# Shaping a minibinder against baseplate assembly protein W

A tyrosine sits on a helix of baseplate assembly protein W from Gammaproteobacteria, among leucines and methionines and beside a more polar strand. This surface is the target of an 89-residue minibinder.

Target sequence: MKFTGMDCHNGRALSDSDHIRQSITDILMTPIGARVMRREYGSLLPNLIDQPQNPALRLKIMSACYMALLRWEPRIRLQTINYLRSDQGELSVEISGVNVQNDTQLLISIPVR

Starting binder: ELLEEFLEFFEEGNTEKLLKLIFSLVALVLEGAEESSPEIDKLVDLFIYYFQKIIELIQDGRKSSKKKVKKAFKAMQRIAKKIEKLAEQ

Backbone model:
Amino acid sequence: MKFTGMDCHNGRALSDSDHIRQSITDILMTPIGARVMRREYGSLLPNLIDQPQNPALRLKIMSACYMALLRWEPRIRLQTINYLRSDQGELSVEISGVNVQNDTQLLISIPVR
Amino acid sequence: ELLEEFLEFFEEGNTEKLLKLIFSLVALVLEGAEESSPEIDKLVDLFIYYFQKIIELIQDGRKSSKKKVKKAFKAMQRIAKKIEKLAEQ
Repeated sequence: MKFTGMDCHNGRALSDSDHIRQSITDILMTPIGARVMRREYGSLLPNLIDQPQNPALRLKIMSACYMALLRWEPRIRLQTINYLRSDQGELSVEISGVNVQNDTQLLISIPVR
Repeated sequence: ELLEEFLEFFEEGNTEKLLKLIFSLVALVLEGAEESSPEIDKLVDLFIYYFQKIIELIQDGRKSSKKKVKKAFKAMQRIAKKIEKLAEQ
């Protein structure tokens, strides 16, 4: 993806935050080993979502998300990662943190099932 | 001992080593929680609370948080030991 010279046709702060949200989604939903040129890129999250729902799974999912994002997305200073179930039984990962480039709060919700 | 090592890394700002120690406790908890029970589930939930708290504190990095970091790590160690003992039964 080349945005040199084209990065700022929209508001710069919104564009940066949108890129971080997109990157976080891509990192978490990419199984480790799926990329030919970066075999370590991604997370263990896709491998975990079909397992029995208990507190140990919550800890596994949170740990997988923290490890992946601390490694692959340095533009966010992570605060919390939650594994949540909706009223309809939908499962999601919710990430909160601060965009380190402009000190703005980010809240990202990624549906996983 | 492990606590003192952790606090030294916190003073140094060595985030990589801090995370390694934190995730080693996570691994111990997950090993002991391989089979679920109501008692283990409650302890894992409590461990998660301190895990989130300690990650936030080390990401923030303020040295004034050392007392909070110490309390959180001690709680995580105690919970991990309790889970280990329950798993041996």

All structures and binding effects here are computed, not measured. Each step adds mutations to the working design, the best binder so far.

## Step 1: F23Q and I55Y

Binder Phe23 lies against target Ser63 and Met67, and Ile55 against target Tyr66. What happens when both gain polar groups?

Prediction: Affinity is lower. Gln23 hydrogen-bonds to target Ser63 and Tyr55 reaches target Leu70, perhaps too little to repay the loss of Phe23's ring.

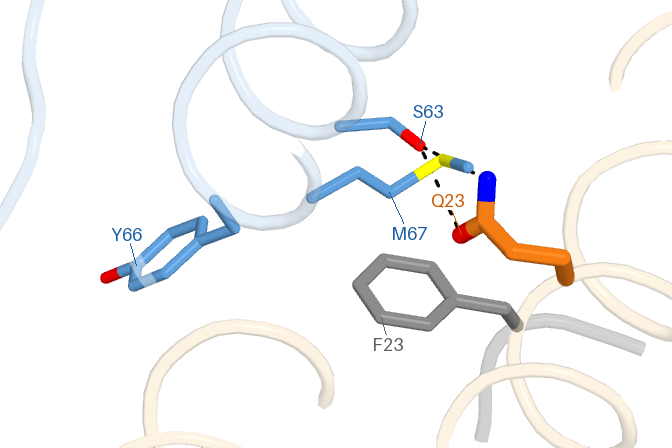
F23Q beside target Ser63, Tyr66 and Met67, with the old side chain gray, the new orange and the target blue. Each close-up shows one of several predicted models, with close polar atoms joined by dashes; only those that persist from model to model count as bonds in the text.

## Step 2: D41V and F51L

Binder Asp41 touches target Pro55, while Phe51 spans target Leu59, Met62 and Tyr66. How do aliphatic replacements fare?

Prediction: Computed affinity falls. Val41 keeps its contact, but Leu51 only grazes target Leu59, suggesting that leucine cannot cover this hydrophobic patch.

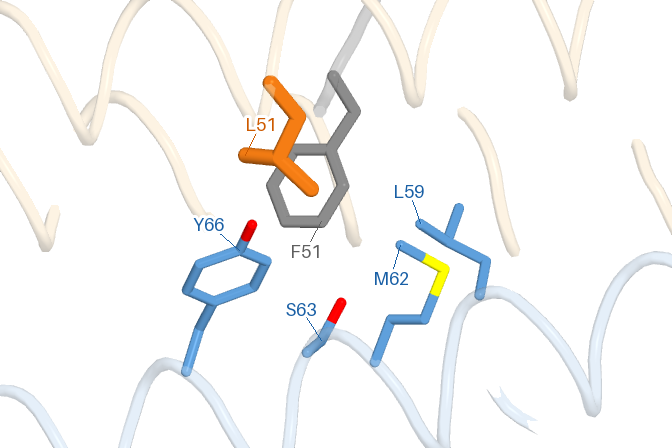
F51L with target Leu59, Met62, Ser63 and Tyr66.

## Step 3: V29L and V44M

Both binder valines meet target Leu59, and Val44 also meets Pro55. What do longer side chains do?

Prediction: They lower predicted affinity. Leu29 scarcely reaches target Leu59, and Met44 trades it for target Ala56. Compact valines may fit here more closely.

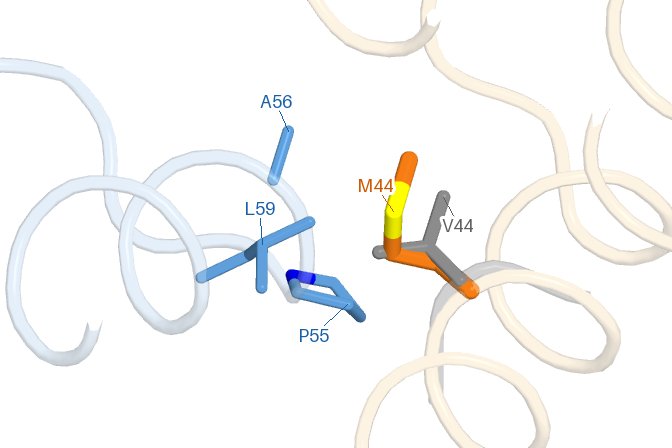
V44M with target Pro55, Ala56 and Leu59.

## Step 4: L19H, D45E and E56A

Binder Leu19 touches target Leu70, Asp45 meets target Pro55 and forms a salt bridge with Arg58, and Glu56 brushes target Gln79. What follows from changing all three?

Prediction: Affinity is higher, and this becomes the working design. His19 keeps target Leu70, which binder Phe23 now also reaches. Glu45 loses the salt bridge, and binder Ala56 only skims the strand. These contacts do not clearly explain the gain.

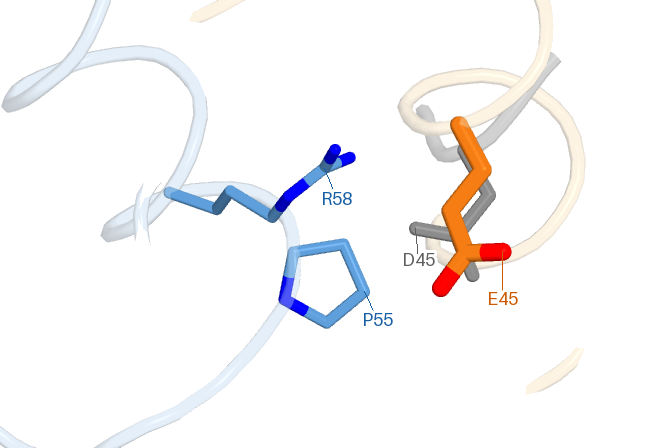
D45E with target Pro55 and Arg58.

## Step 5: D41S and V44A

Binder Asp41 and Val44 share target Pro55, with Val44 also meeting Leu59. What if both shrink?

Prediction: Modelled affinity drops. Ser41 holds target Pro55, but binder Ala44 and Phe51 lose target Leu59. Together with step 3, this suggests valine's size suits position 44.

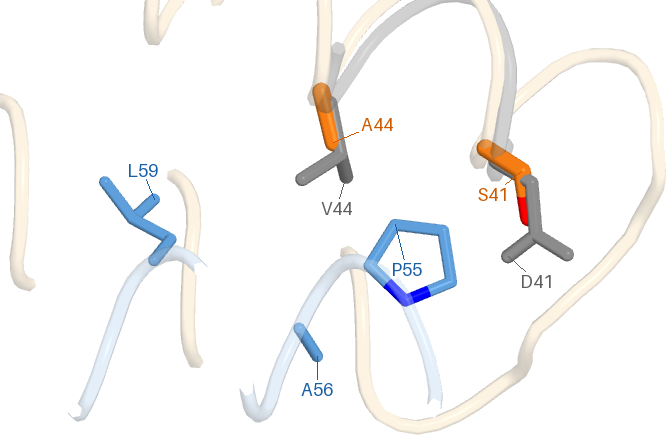
V44A and D41S with target Pro55, Ala56 and Leu59.

## Step 6: S37T and Q52N

Binder Ser37 lies in a loop without steady contact. Gln52 touches target Met62 and hydrogen-bonds to Tyr66 and the Ile81 backbone. Do close relatives make a difference?

Prediction: Affinity is about the same, so neither mutation is kept. Thr37 stays clear, while Asn52 retains those bonds and swaps target Met62 for a bond to Asn82, apparently an even trade.

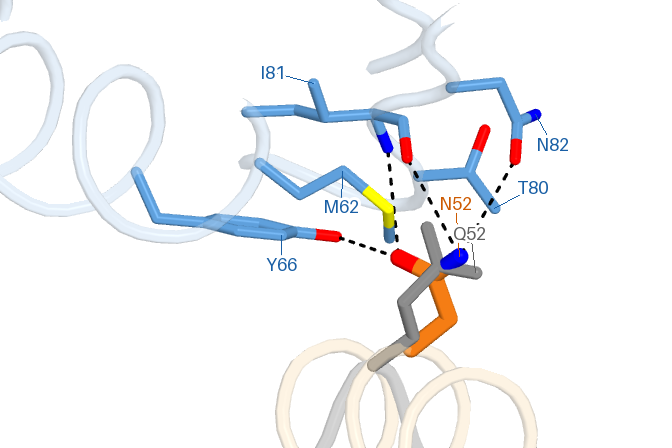
Q52N with target Met62, Tyr66, Ile81 and Asn82.

## Step 7: V26D, A33V and D41Q

Binder Val26 rests on target Leu59, Ala33 grazes target Ala56, and Asp41 touches target Pro55. How does this trio of mutations perform?

Prediction: Affinity is far lower. Val33 and Gln41 contact the same partners, but Asp26 leaves target Leu59 to hydrogen-bond with Ser63. Stripping water from a charge beside a hydrophobic patch is a likely cost.

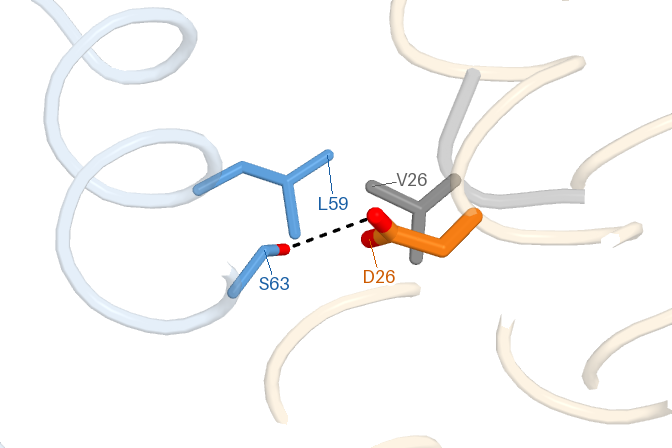
V26D with target Leu59 and Ser63.

## Step 8: I48A and Q52N

Binder Ile48 contacts target Arg58, Leu59 and Met62, while Gln52 links target Tyr66 and Ile81. What comes of shortening both?

Prediction: Computed affinity rises, and both mutations enter the working design. Ala48 touches only target Met62. Asn52 bonds to target Tyr66, Ile81 and Asn82, and binder Gln59 to the backbone of target Leu78. Since Q52N changed little in step 6, I48A seems important, perhaps letting the helix settle against the strand.

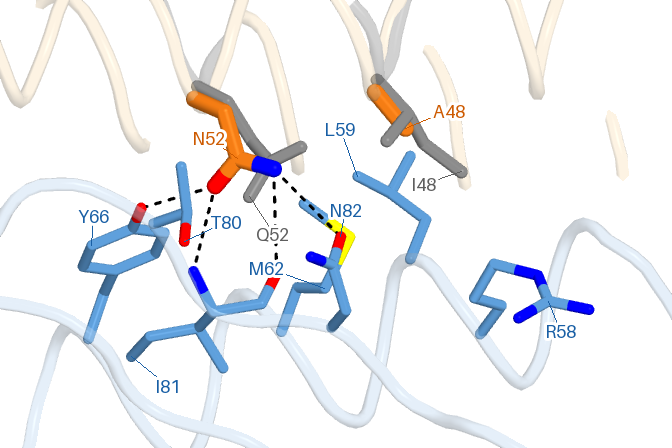
Q52N and I48A with target Met62, Tyr66, Ile81 and Asn82.

## Step 9: L30I, D41E and N52D

Binder Leu30 covers target Ala56, Leu59 and Lys60, Asp41 meets target Pro55, and Asn52 bridges the target's helix and strand. What do similar shapes achieve?

Prediction: Affinity hardly moves, and the working design stands. Ile30 loses target Ala56, which binder Ala33 picks up, and Glu41 loosens. Asp52 still bonds to target Tyr66 and Ile81, which may suffice.

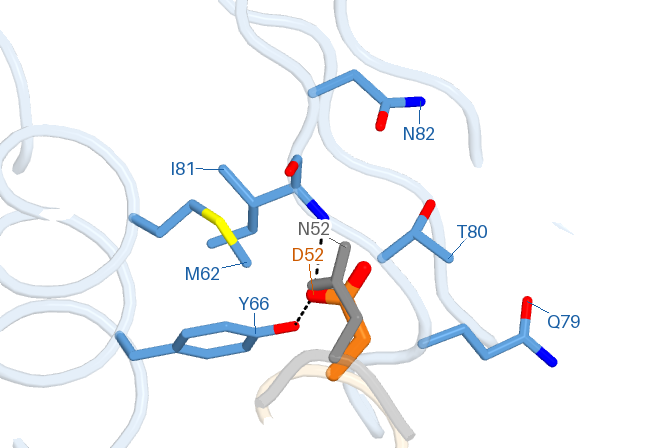
N52D with target Tyr66, Thr80, Ile81 and Asn82.

## Step 10: N52S, I55V and Q59W

Binder Asn52 and Ile55 both engage target Tyr66, while Gln59 meets target Leu70, Arg77 and Leu78. What if two shrink and the third grows?

Prediction: Expected affinity falls sharply. Val55 keeps its contact and Trp59 reaches target Arg77 and Val98, but positions 52 and 59 lose their hydrogen bonds. Serine is probably too short to bridge helix and strand.

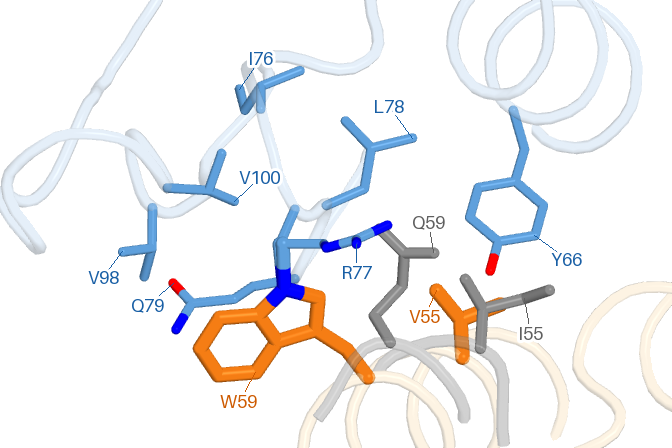
Q59W and I55V with target Tyr66, Arg77, Leu78 and Val98.

## Step 11: A48M and D60F

Binder Ala48 touches target Met62, and Asp60 just brushes target Arg77. What does added bulk bring?

Prediction: Affinity is essentially unchanged, and neither mutation stays. Met48 spreads across the target helix, and Phe60 meets target Arg77, Gln79 and Val98. Extra contact need not help, and small size alone seems not to explain step 8.

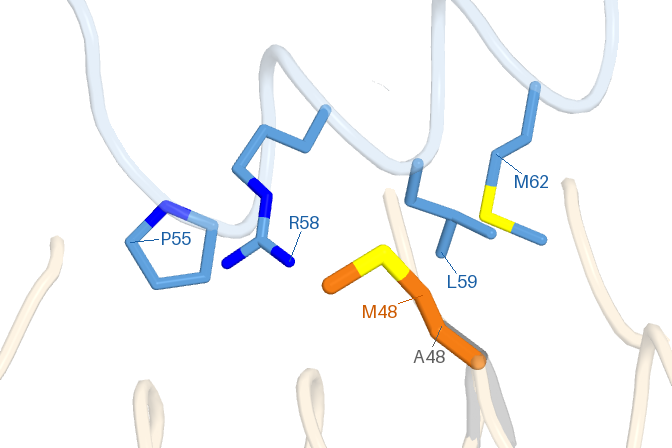
A48M with target Pro55, Arg58, Leu59 and Met62.

## Step 12: E45D, A56L and D60N

Binder Glu45 touches target Pro55, binder Ala56 meets target Gln79, and Asp60 skims target Arg77. Which way does this combination go?

Prediction: Affinity comes out lower. Asp45 regains the salt bridge to target Arg58, Leu56 keeps its partner and Asn60 disengages. Binder Phe51 loses target Leu59 and Asn52 its bond to target Tyr66, possibly outweighing the bridge.

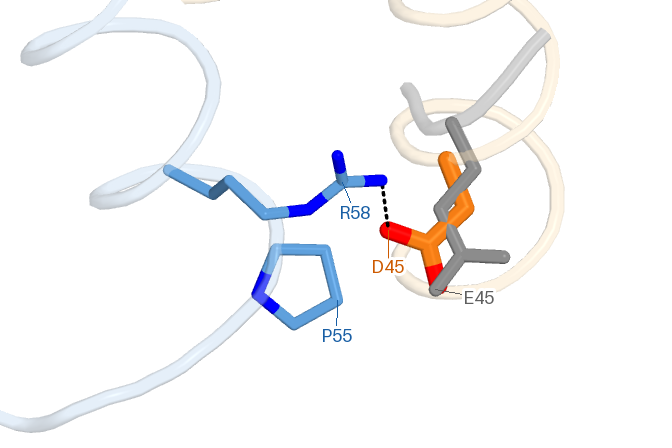
E45D with target Pro55 and Arg58.

## Step 13: L30A and Q59D

Binder Leu30 lies over target Ala56, Leu59 and Lys60, and Gln59 bonds to target Leu78. Does trimming them matter?

Prediction: Affinity stays about level, leaving the working design in place. Ala30 loses target Leu59 and Asp59 loses the bond. New contacts from binder Ala33 to target Pro55 and Ala56 may compensate.

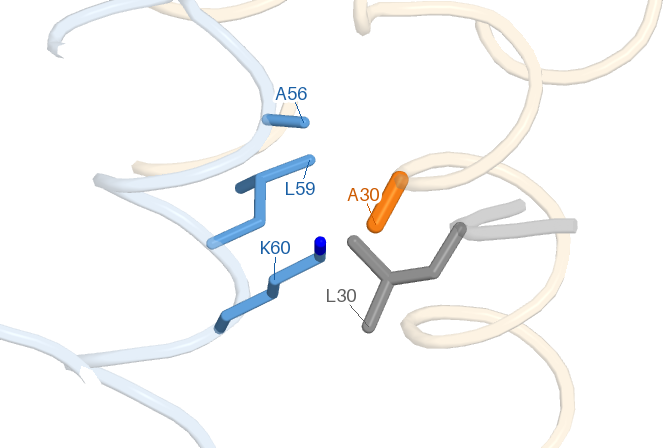
L30A with target Ala56, Leu59 and Lys60.

## Step 14: L30E, E45D and N52H

Binder Leu30 and Glu45 touch target Leu59 and Pro55 respectively, while Asn52 bonds to target Tyr66, Ile81 and Asn82. How are these replacements received?

Prediction: Modelled affinity is much lower. Glu30 bonds to target Ser63 and Asp45 pairs with target Arg58, but His52 makes none of asparagine's bonds. That loss and the charge near target Leu59 could both contribute.

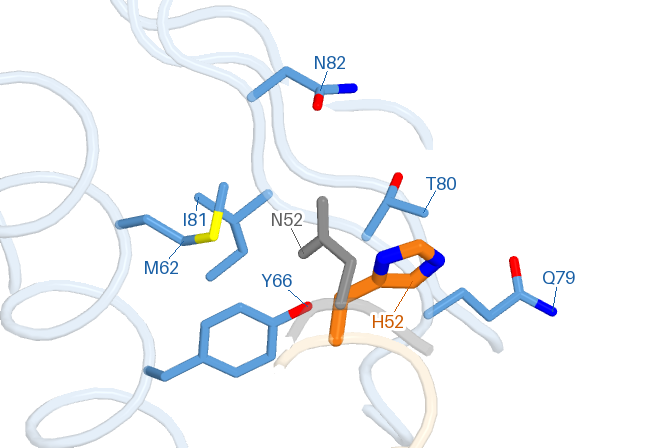
N52H with target Tyr66, Thr80, Ile81 and Asn82.

## Step 15: F23Y and F51A

Binder Phe23 covers target Tyr66, Met67 and Leu70, and Phe51 covers target Leu59, Met62, Ser63 and Tyr66. What if one ring gains a hydroxyl and the other goes?

Prediction: A large drop in computed affinity follows. Tyr23 loses target Leu70, and Ala51 makes no lasting contact, probably leaving a hollow in the interface.

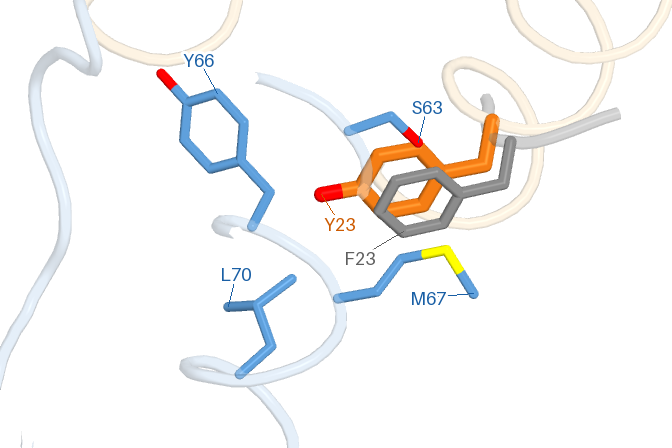
F23Y with target Ser63, Tyr66, Met67 and Leu70.

## Step 16: F23Y and A48V

Binder Phe23 lies on target Tyr66, Met67 and Leu70, and Ala48 on target Met62. How does the tyrosine fare alongside valine?

Prediction: Again affinity is far lower. Val48 adds target Arg58 and Leu59, but Tyr23 retains only target Met67. The hydroxyl may suit this patch poorly, though F23Y is never tested alone.

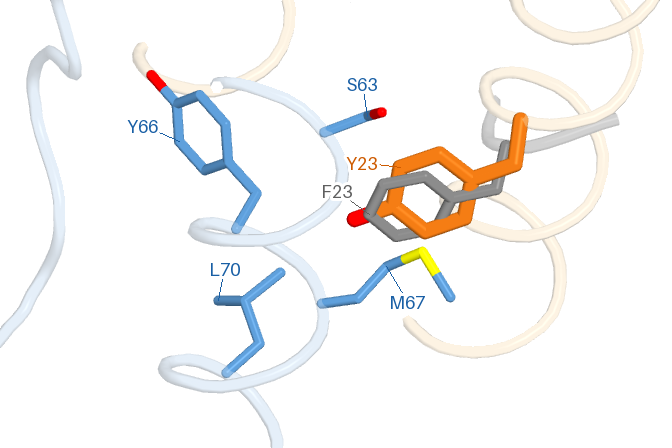
F23Y with target Ser63, Tyr66, Met67 and Leu70.

## Step 17: E39A, F51Y and I58V

Binder Glu39 and Ile58 have no steady partners, while Phe51 faces target Leu59, Met62, Ser63 and Tyr66. What does a hydroxyl do here?

Prediction: Affinity is little changed, and the mutations are not kept. Ala39 and Val58 stay clear. Tyr51 preserves the ring's contacts and bonds to target Ser63, which plausibly accommodates the hydroxyl.

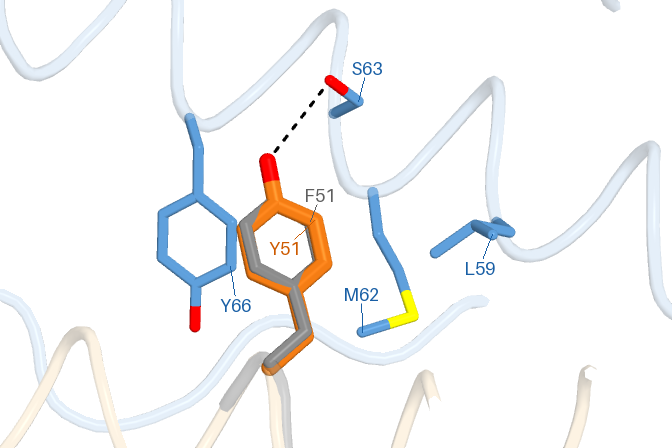
F51Y with target Leu59, Met62, Ser63 and Tyr66.

## What this target wants

The best design comes from step 8 and carries L19H, D45E, I48A, Q52N and E56A. Its predicted affinity is far higher than at the start, and its interface is modelled with confidence.

Final binder: ELLEEFLEFFEEGNTEKLHKLIFSLVALVLEGAEESSPEIDKLVELFAYYFNKIIALIQDGRKSSKKKVKKAFKAMQRIAKKIEKLAEQ

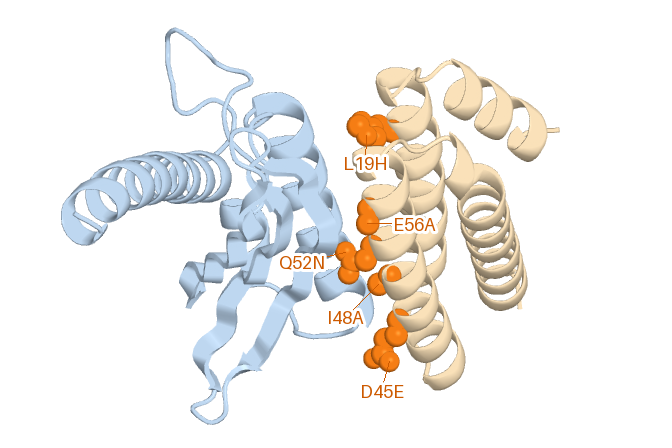
The final complex, target pale blue and binder pale orange, with side chains that differ from the start as orange spheres.

Because mutations come in groups, these preferences are inferences. The predictions favor aromatic rings against the target helix: phenylalanine at binder position 23, and phenylalanine or tyrosine at 51. Around target Leu59 they favor valines at binder positions 26, 29 and 44. Binder position 52 does best with a side chain that hydrogen-bonds to target Tyr66 and the Ile81 backbone, as asparagine, glutamine and aspartate do. Alanine or methionine serves at binder position 48, and positions 30 and 59 tolerate some trimming.

The predictions disfavor charge beside target Leu59, polar groups at binder position 23, loss of the ring at 51, and serine or histidine at 52. They show no reward for a salt bridge to target Arg58 when the central packing and hydrogen bonds give way.